Side-chain changes in a minibinder for cytochrome b-c1 complex subunit 6

The starting design is a helical minibinder of 94 residues that lays its third and fourth helices against an arthropod cytochrome b-c1 complex subunit 6. All structures and binding changes described here are computed, and none has been checked by experiment.

Target sequence: MSESNNVVAENEEPQQEEEEQELVDPLESLKENCGNSKECIEYKERLAQCNDRVNSRSKTTETCQEELSDYLHCIDHCVAPKILKYLK

Starting binder sequence: SEERLKALREIEVLVEEFSKIADKIAEGDKEALEKGKNIVKKIAKLGPNGALLRIMAYAMEVAFRLLKQGDEEEDKELANPIIEAVLEAIEENQ

This is the structural model for those sequences.
Amino acid sequence: MSESNNVVAENEEPQQEEEEQELVDPLESLKENCGNSKECIEYKERLAQCNDRVNSRSKTTETCQEELSDYLHCIDHCVAPKILKYLK
Amino acid sequence: SEERLKALREIEVLVEEFSKIADKIAEGDKEALEKGKNIVKKIAKLGPNGALLRIMAYAMEVAFRLLKQGDEEEDKELANPIIEAVLEAIEENQ
Repeated sequence: MSESNNVVAENEEPQQEEEEQELVDPLESLKENCGNSKECIEYKERLAQCNDRVNSRSKTTETCQEELSDYLHCIDHCVAPKILKYLK
Repeated sequence: SEERLKALREIEVLVEEFSKIADKIAEGDKEALEKGKNIVKKIAKLGPNGALLRIMAYAMEVAFRLLKQGDEEEDKELANPIIEAVLEAIEENQ
């Protein structure tokens, strides 16, 4: 595994992190935009409120898995129609 | 480079395997869903070999999650066009 890093480092004499290669990846932008969209912002806030509640308690068995699942599902709903243009 | 070509051919094989089960995935077949998940993991382990292949892998992850988590017709309506678009993209690049 470390030998893979050696090959990369070998070609770059100074390990400068100018990795803006040819690749532009819109996936992270799409995920972020959907997570902050009008459709999903309420779910994001519900998750944040749940996290605050759970973190404020000294003893609890409550988790925020349901809120997280709802938020992620909303993101998938938002991403699904928008990712099609990158496939066509 | 020959290493790059070999990796692309391996990804092409994995994408073709995915295309053979895409109809069953769209129908909600649970064995096909598990097989599709494993194919996506193998593609991800081979690393990014191009923006299109990475986008296809992510699109299939989204479709997979919609079909696995949702039992609603709305989730199938969102997932099926993605599966079809991936199949068309594979066909156009062969």

On the binder's third helix, Arg54 and Arg65 form salt bridges with target Asp25 and Asp76. Between them, Ile55 and Tyr58 cover target Leu27 and Ile83, and Val62 rests against target Asp76 and Ala80. The fourth helix, including Leu78 and Ile82, follows the target from His77 to Leu87. Each candidate is made from, and compared with, the best design so far, called the parent sequence.

The first candidate changes Ala51 to Leu and Gln69 to Ala, and is computed to be favorable. Both sit on the third helix. Ala51 has no lasting contact, whereas leucine reaches target Pro26; residue 69 only grazes target His73 in either form. The added nonpolar contact is a plausible cause, though neither mutation is tested alone. Both carry forward.

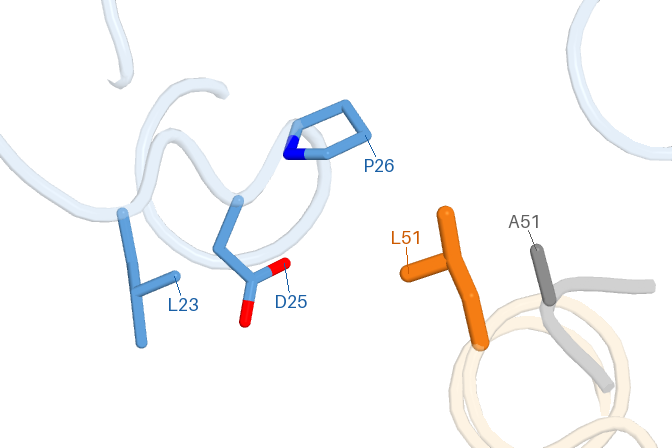
Ala51 to Leu near target Leu23, Asp25 and Pro26, with the old side chain gray, the new one orange and target residues blue. These views use one predicted model apiece and draw its polar contacts as dashes; the description keeps to bonds found in a majority of the models.

Mutating Met56 to Trp and Val86 to Trp is predicted to be damaging. Both original residues touch target Leu87. Trp56 keeps that contact, but Trp86, on the fourth helix, finds no steady partner. Two large rings may fit poorly around a single leucine, and the parent sequence stays.

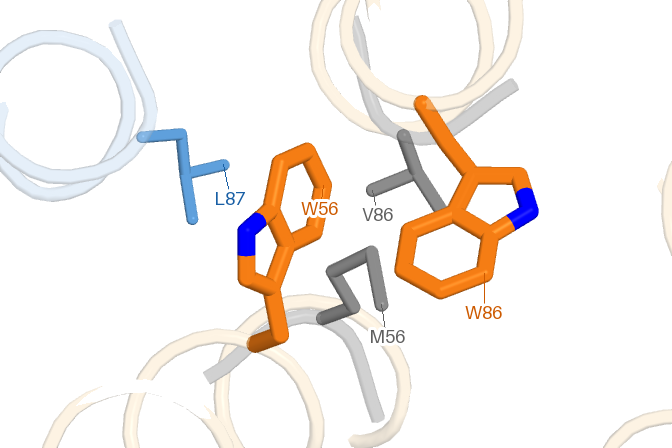
Met56 to Trp and Val86 to Trp beside target Leu87.

Leu51 to Met with Met56 to Gln is computed to be unfavorable. Residue 51 shifts from target Pro26 to Asp25, while the polar Gln56 hardly reaches target Leu87. Either loss of nonpolar packing could be responsible.

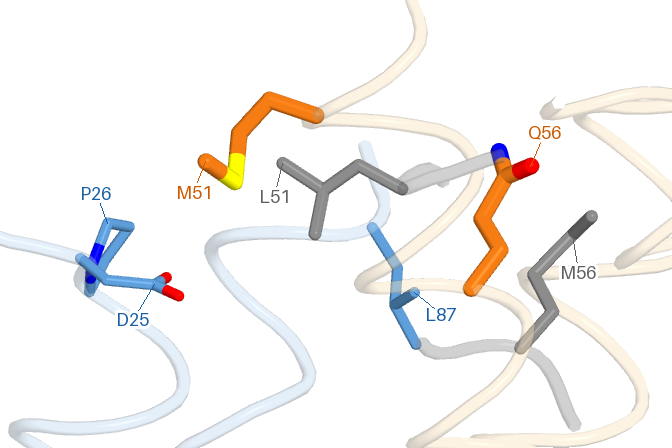
Leu51 to Met and Met56 to Gln with target Asp25, Pro26 and Leu87.

The next candidate, Leu52 to Phe with Val86 to Ala, is predicted to be damaging. Leu52 only brushes target Tyr86, and phenylalanine instead settles against target Leu87. The shortened Ala86 loses that leucine, as does binder Ile55, although Ala59 gains it. The new contacts apparently do not repay the lost ones.

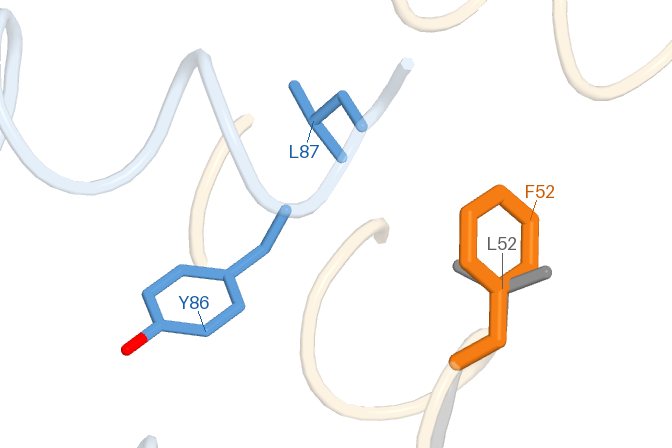
Leu52 to Phe near target Tyr86 and Leu87.

On the fourth helix, Leu78 to Glu is computed to be unfavorable. Leucine lies across target His77 and Ala80, whereas glutamate hydrogen-bonds to His77 and leaves Ala80. A carboxylate is costly to withdraw from water, so the bond is probably a poor trade for hydrophobic cover.

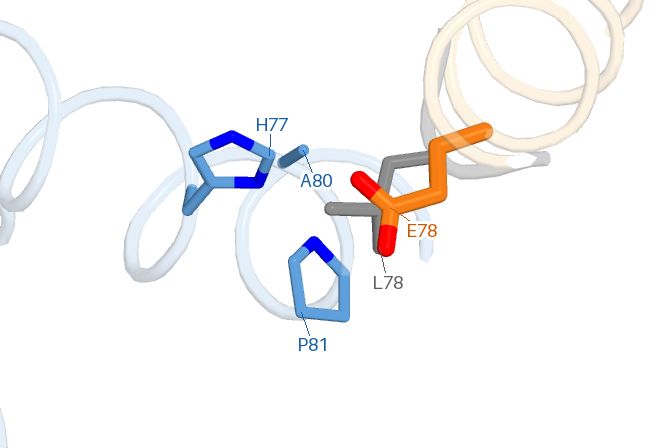
Leu78 to Glu with target His77, Ala80 and Pro81.

Taken alone, Met56 to Gln is predicted to be damaging. Glutamine still lies against target Leu87, which exchanges its contact with binder Ile55 for one with Ala59. An amide presumably suits leucine less well than methionine's nonpolar chain does. This mutation could also account for the earlier result with Met51.

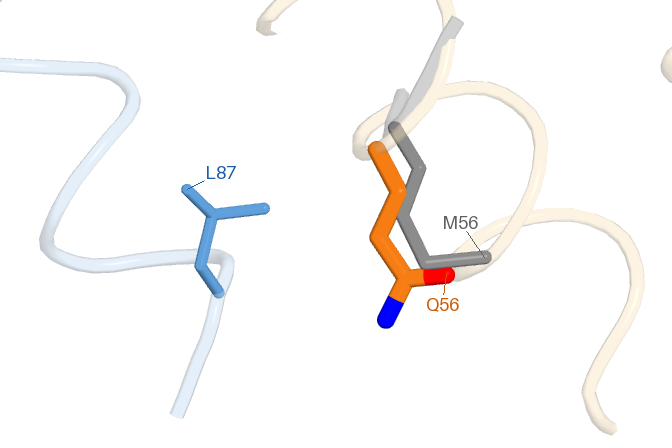
Met56 to Gln beside target Leu87.

Combining Ile55 to Gly with Tyr58 to Asn is computed to be strongly unfavorable. Glycine gives up the packing on target Ile83, Tyr86 and Leu87. Asparagine retains target Leu27 and hydrogen-bonds to Asp25, but loses the ring's contacts with Lys31 and Val79. Binder Leu51, Met56 and Pro81 lose contacts too. The pair likely hollows out the interface, and glycine may also loosen the helix.

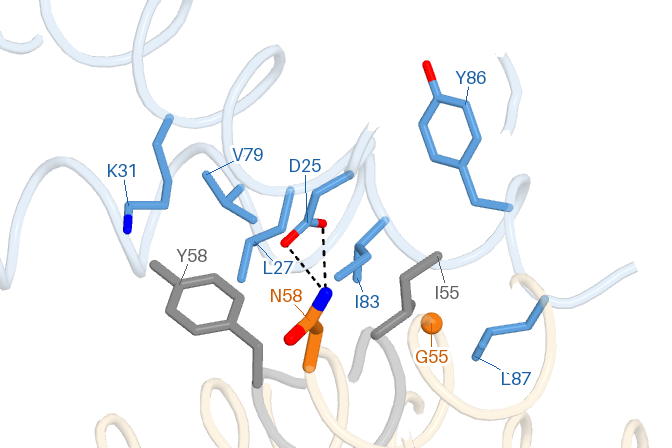
Ile55 to Gly and Tyr58 to Asn among target Asp25, Leu27, Lys31, Val79, Ile83, Tyr86 and Leu87.

A candidate carrying Leu78 to Trp and Ile82 to Trp is predicted to be severely damaging. The rings keep the same target partners, His77, Ala80 and Ile83. Elsewhere, binder Ala59, Leu66 and Pro81 lose contacts while Ala89 reaches target Leu87, suggesting that the extra bulk shifts how the helices sit.

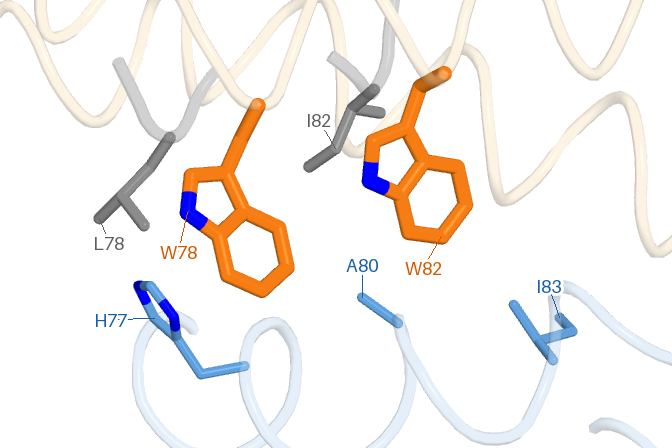
Leu78 to Trp and Ile82 to Trp near target His77, Ala80 and Ile83, with the old binder laid onto the new pose.

Val62 to Arg is computed to be highly unfavorable. Valine sits against target Asp76, so a positive charge might seem attractive, yet this candidate cannot be placed reliably on the target. There are no new contacts to interpret, but the site may be too tight for arginine.

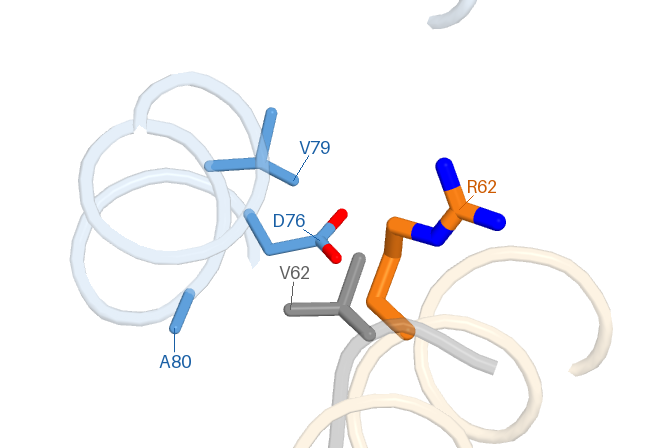
Val62 to Arg with target Asp76, Val79 and Ala80.

Pairing Leu51 to Phe with Val62 to Lys is predicted to be very damaging. The parent residues touch target Pro26 and Asp76, respectively, and the candidate has no dependable bound arrangement. Lysine's resemblance to arginine makes it the likelier cause, though phenylalanine may contribute.

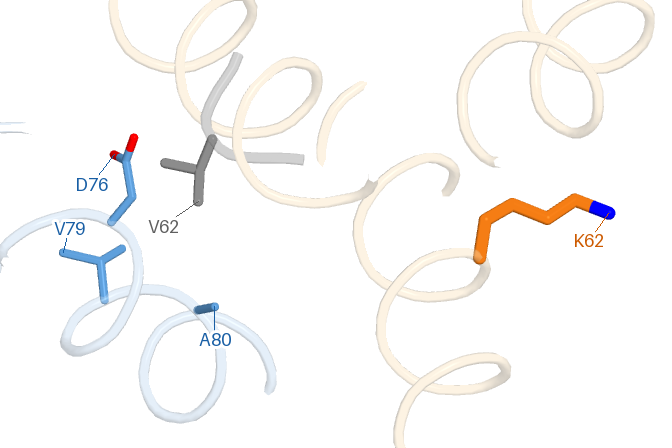
Val62 to Lys near target Asp76, Val79 and Ala80, with the candidate laid onto the earlier design's pose.

When Val62 to Lys accompanies Arg65 to Asn, the result is computed to be strongly unfavorable. Both parent residues engage target Asp76, and the new complex is too uncertain to read. Neutral asparagine cannot supply a salt bridge, and lysine apparently does not make up for it.

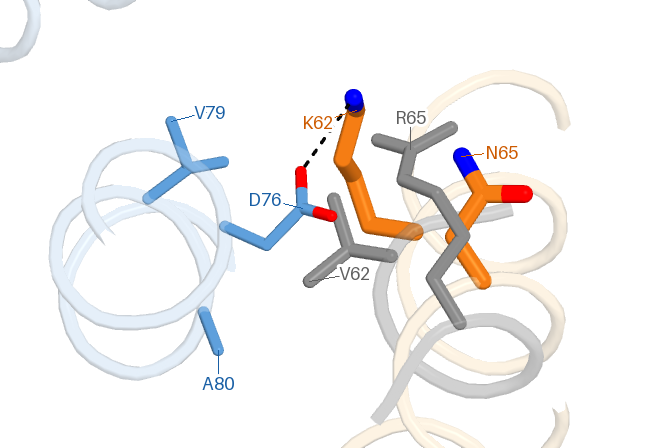
Val62 to Lys and Arg65 to Asn with target Asp76, Val79 and Ala80.

Glu12 to Lys together with Ile55 to Lys is predicted to be advantageous. Lys55 gives up target Ile83 and Leu87, but lies along Leu27 and Tyr86 and hydrogen-bonds to the latter's backbone. Residue 12, on the first helix, has no steady target contact before or after, although added positive charge may suit this acidic target. The contributions cannot be separated, and both mutations enter the parent sequence.

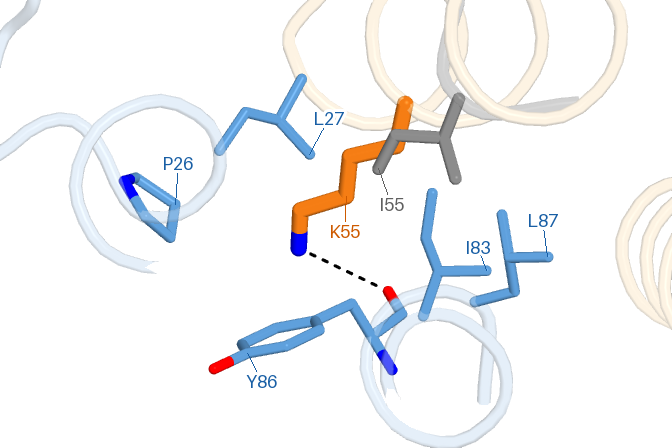
Ile55 to Lys among target Pro26, Leu27, Ile83, Tyr86 and Leu87.

Changing Lys55 to Ile and Leu66 to Tyr is computed to be highly unfavorable. Isoleucine resumes its former contacts without the backbone hydrogen bond. Where Leu66 touches only target Asp76, tyrosine adds His73, His77, Ala80 and a hydrogen bond to the Asp76 backbone, while binder Arg65 and Glu74 lose some packing. These contacts do not explain so large a drop. Since earlier parent sequences carry Ile55, crowding by tyrosine is a reasonable suspicion.

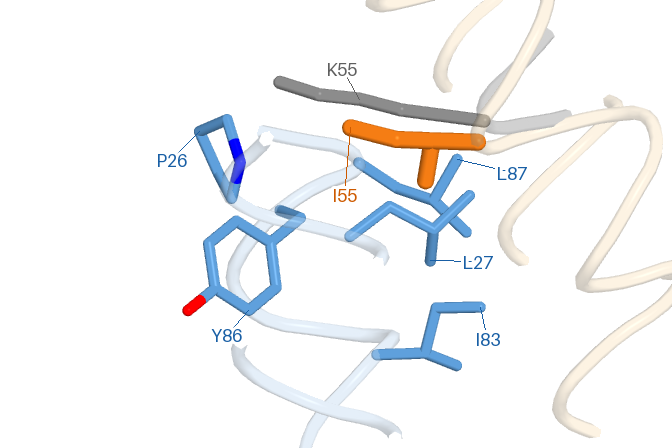
Lys55 to Ile among target Pro26, Leu27, Ile83, Tyr86 and Leu87.

Arg54 to Lys with Glu74 to Asp is predicted to be tolerated, with essentially no change. Lysine preserves the salt bridge to target Asp25, and the shorter aspartate mostly withdraws from target His77. Charge seems to matter more than shape at position 54. Neither mutation is kept.

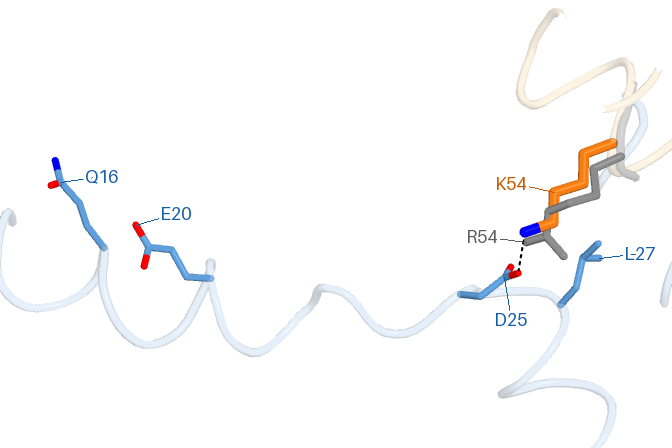
Arg54 to Lys near target Gln16, Glu20, Asp25 and Leu27.

The single mutation Lys55 to Leu is computed to be favorable. Leucine loses the backbone hydrogen bond but holds target Leu27 and Tyr86 and adds Ile83. This hydrophobic patch probably gains more from a branched nonpolar side chain than from a charged one with a hydrogen bond. Leu55 joins the parent sequence.

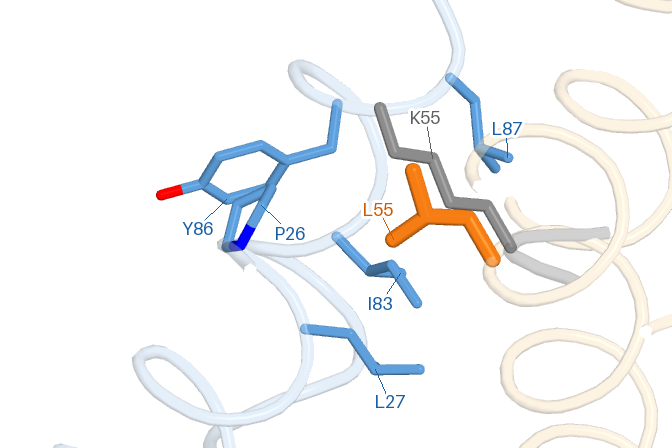
Lys55 to Leu among target Pro26, Leu27, Ile83, Tyr86 and Leu87.

Val62 to His is predicted to be severely damaging. Valine fits against target Asp76 and Ala80, while histidine yields no trustworthy placement. Every replacement tried here is larger and more polar than valine, so size, polarity or both could be at fault.

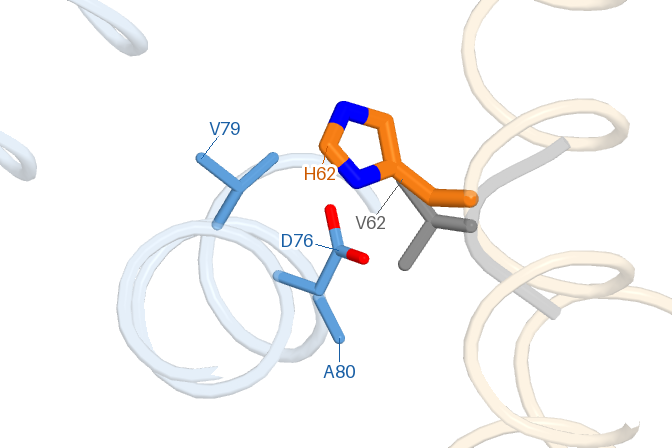
Val62 to His with target Asp76, Val79 and Ala80.

Leu51 to Met plus Leu55 to Ile is computed to be roughly neutral. Methionine keeps target Pro26, and isoleucine keeps target Leu27, Ile83 and Tyr86 while adding Leu87. Similar hydrophobic residues appear to serve about equally well in this pairing, and the parent sequence is retained.

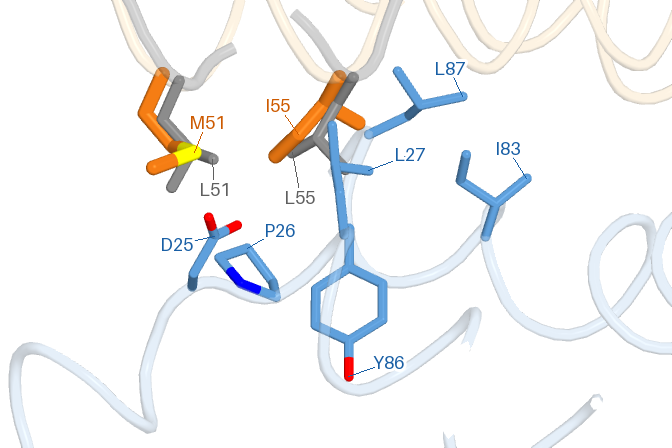
Leu51 to Met and Leu55 to Ile with target Asp25, Pro26, Leu27, Ile83, Tyr86 and Leu87.

The best design overall carries Glu12 to Lys, Ala51 to Leu, Ile55 to Leu and Gln69 to Ala. It is predicted to bind far better than the starting design, and its interface is modelled with confidence.

Final binder sequence: SEERLKALREIKVLVEEFSKIADKIAEGDKEALEKGKNIVKKIAKLGPNGLLLRLMAYAMEVAFRLLKAGDEEEDKELANPIIEAVLEAIEENQ

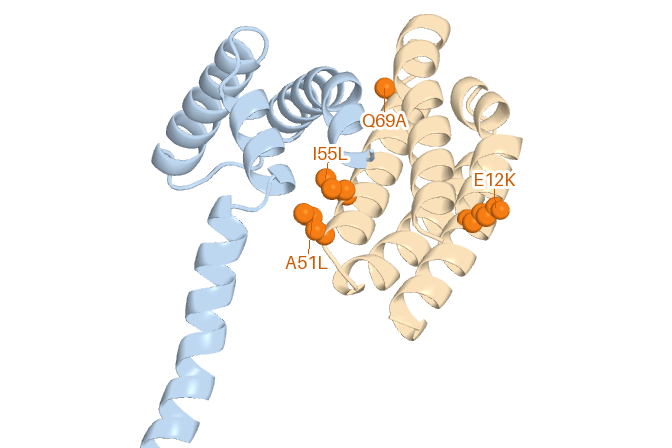
The final complex, with the target pale blue, the binder pale orange and side chains that differ from the start as orange spheres.

For this target, the predictions favor a hydrophobic strip flanked by positive charges: arginine or lysine at binder position 54 for target Asp25, and Arg65 for target Asp76. They favor leucine or methionine at 51 against target Pro26, leucine or isoleucine at 55 against target Leu27, Ile83 and Tyr86, and Tyr58 alongside. Compact Val62 and nonpolar Leu78 and Ile82 surround target Ala80, and binder Met56 is preferred to glutamine. The predictions argue most clearly against large polar residues at 62. They also disfavor glutamate at 78, trimming 55 and 58 together, and the combinations that add bulky rings at 56 and 86, at 78 and 82, or at 66.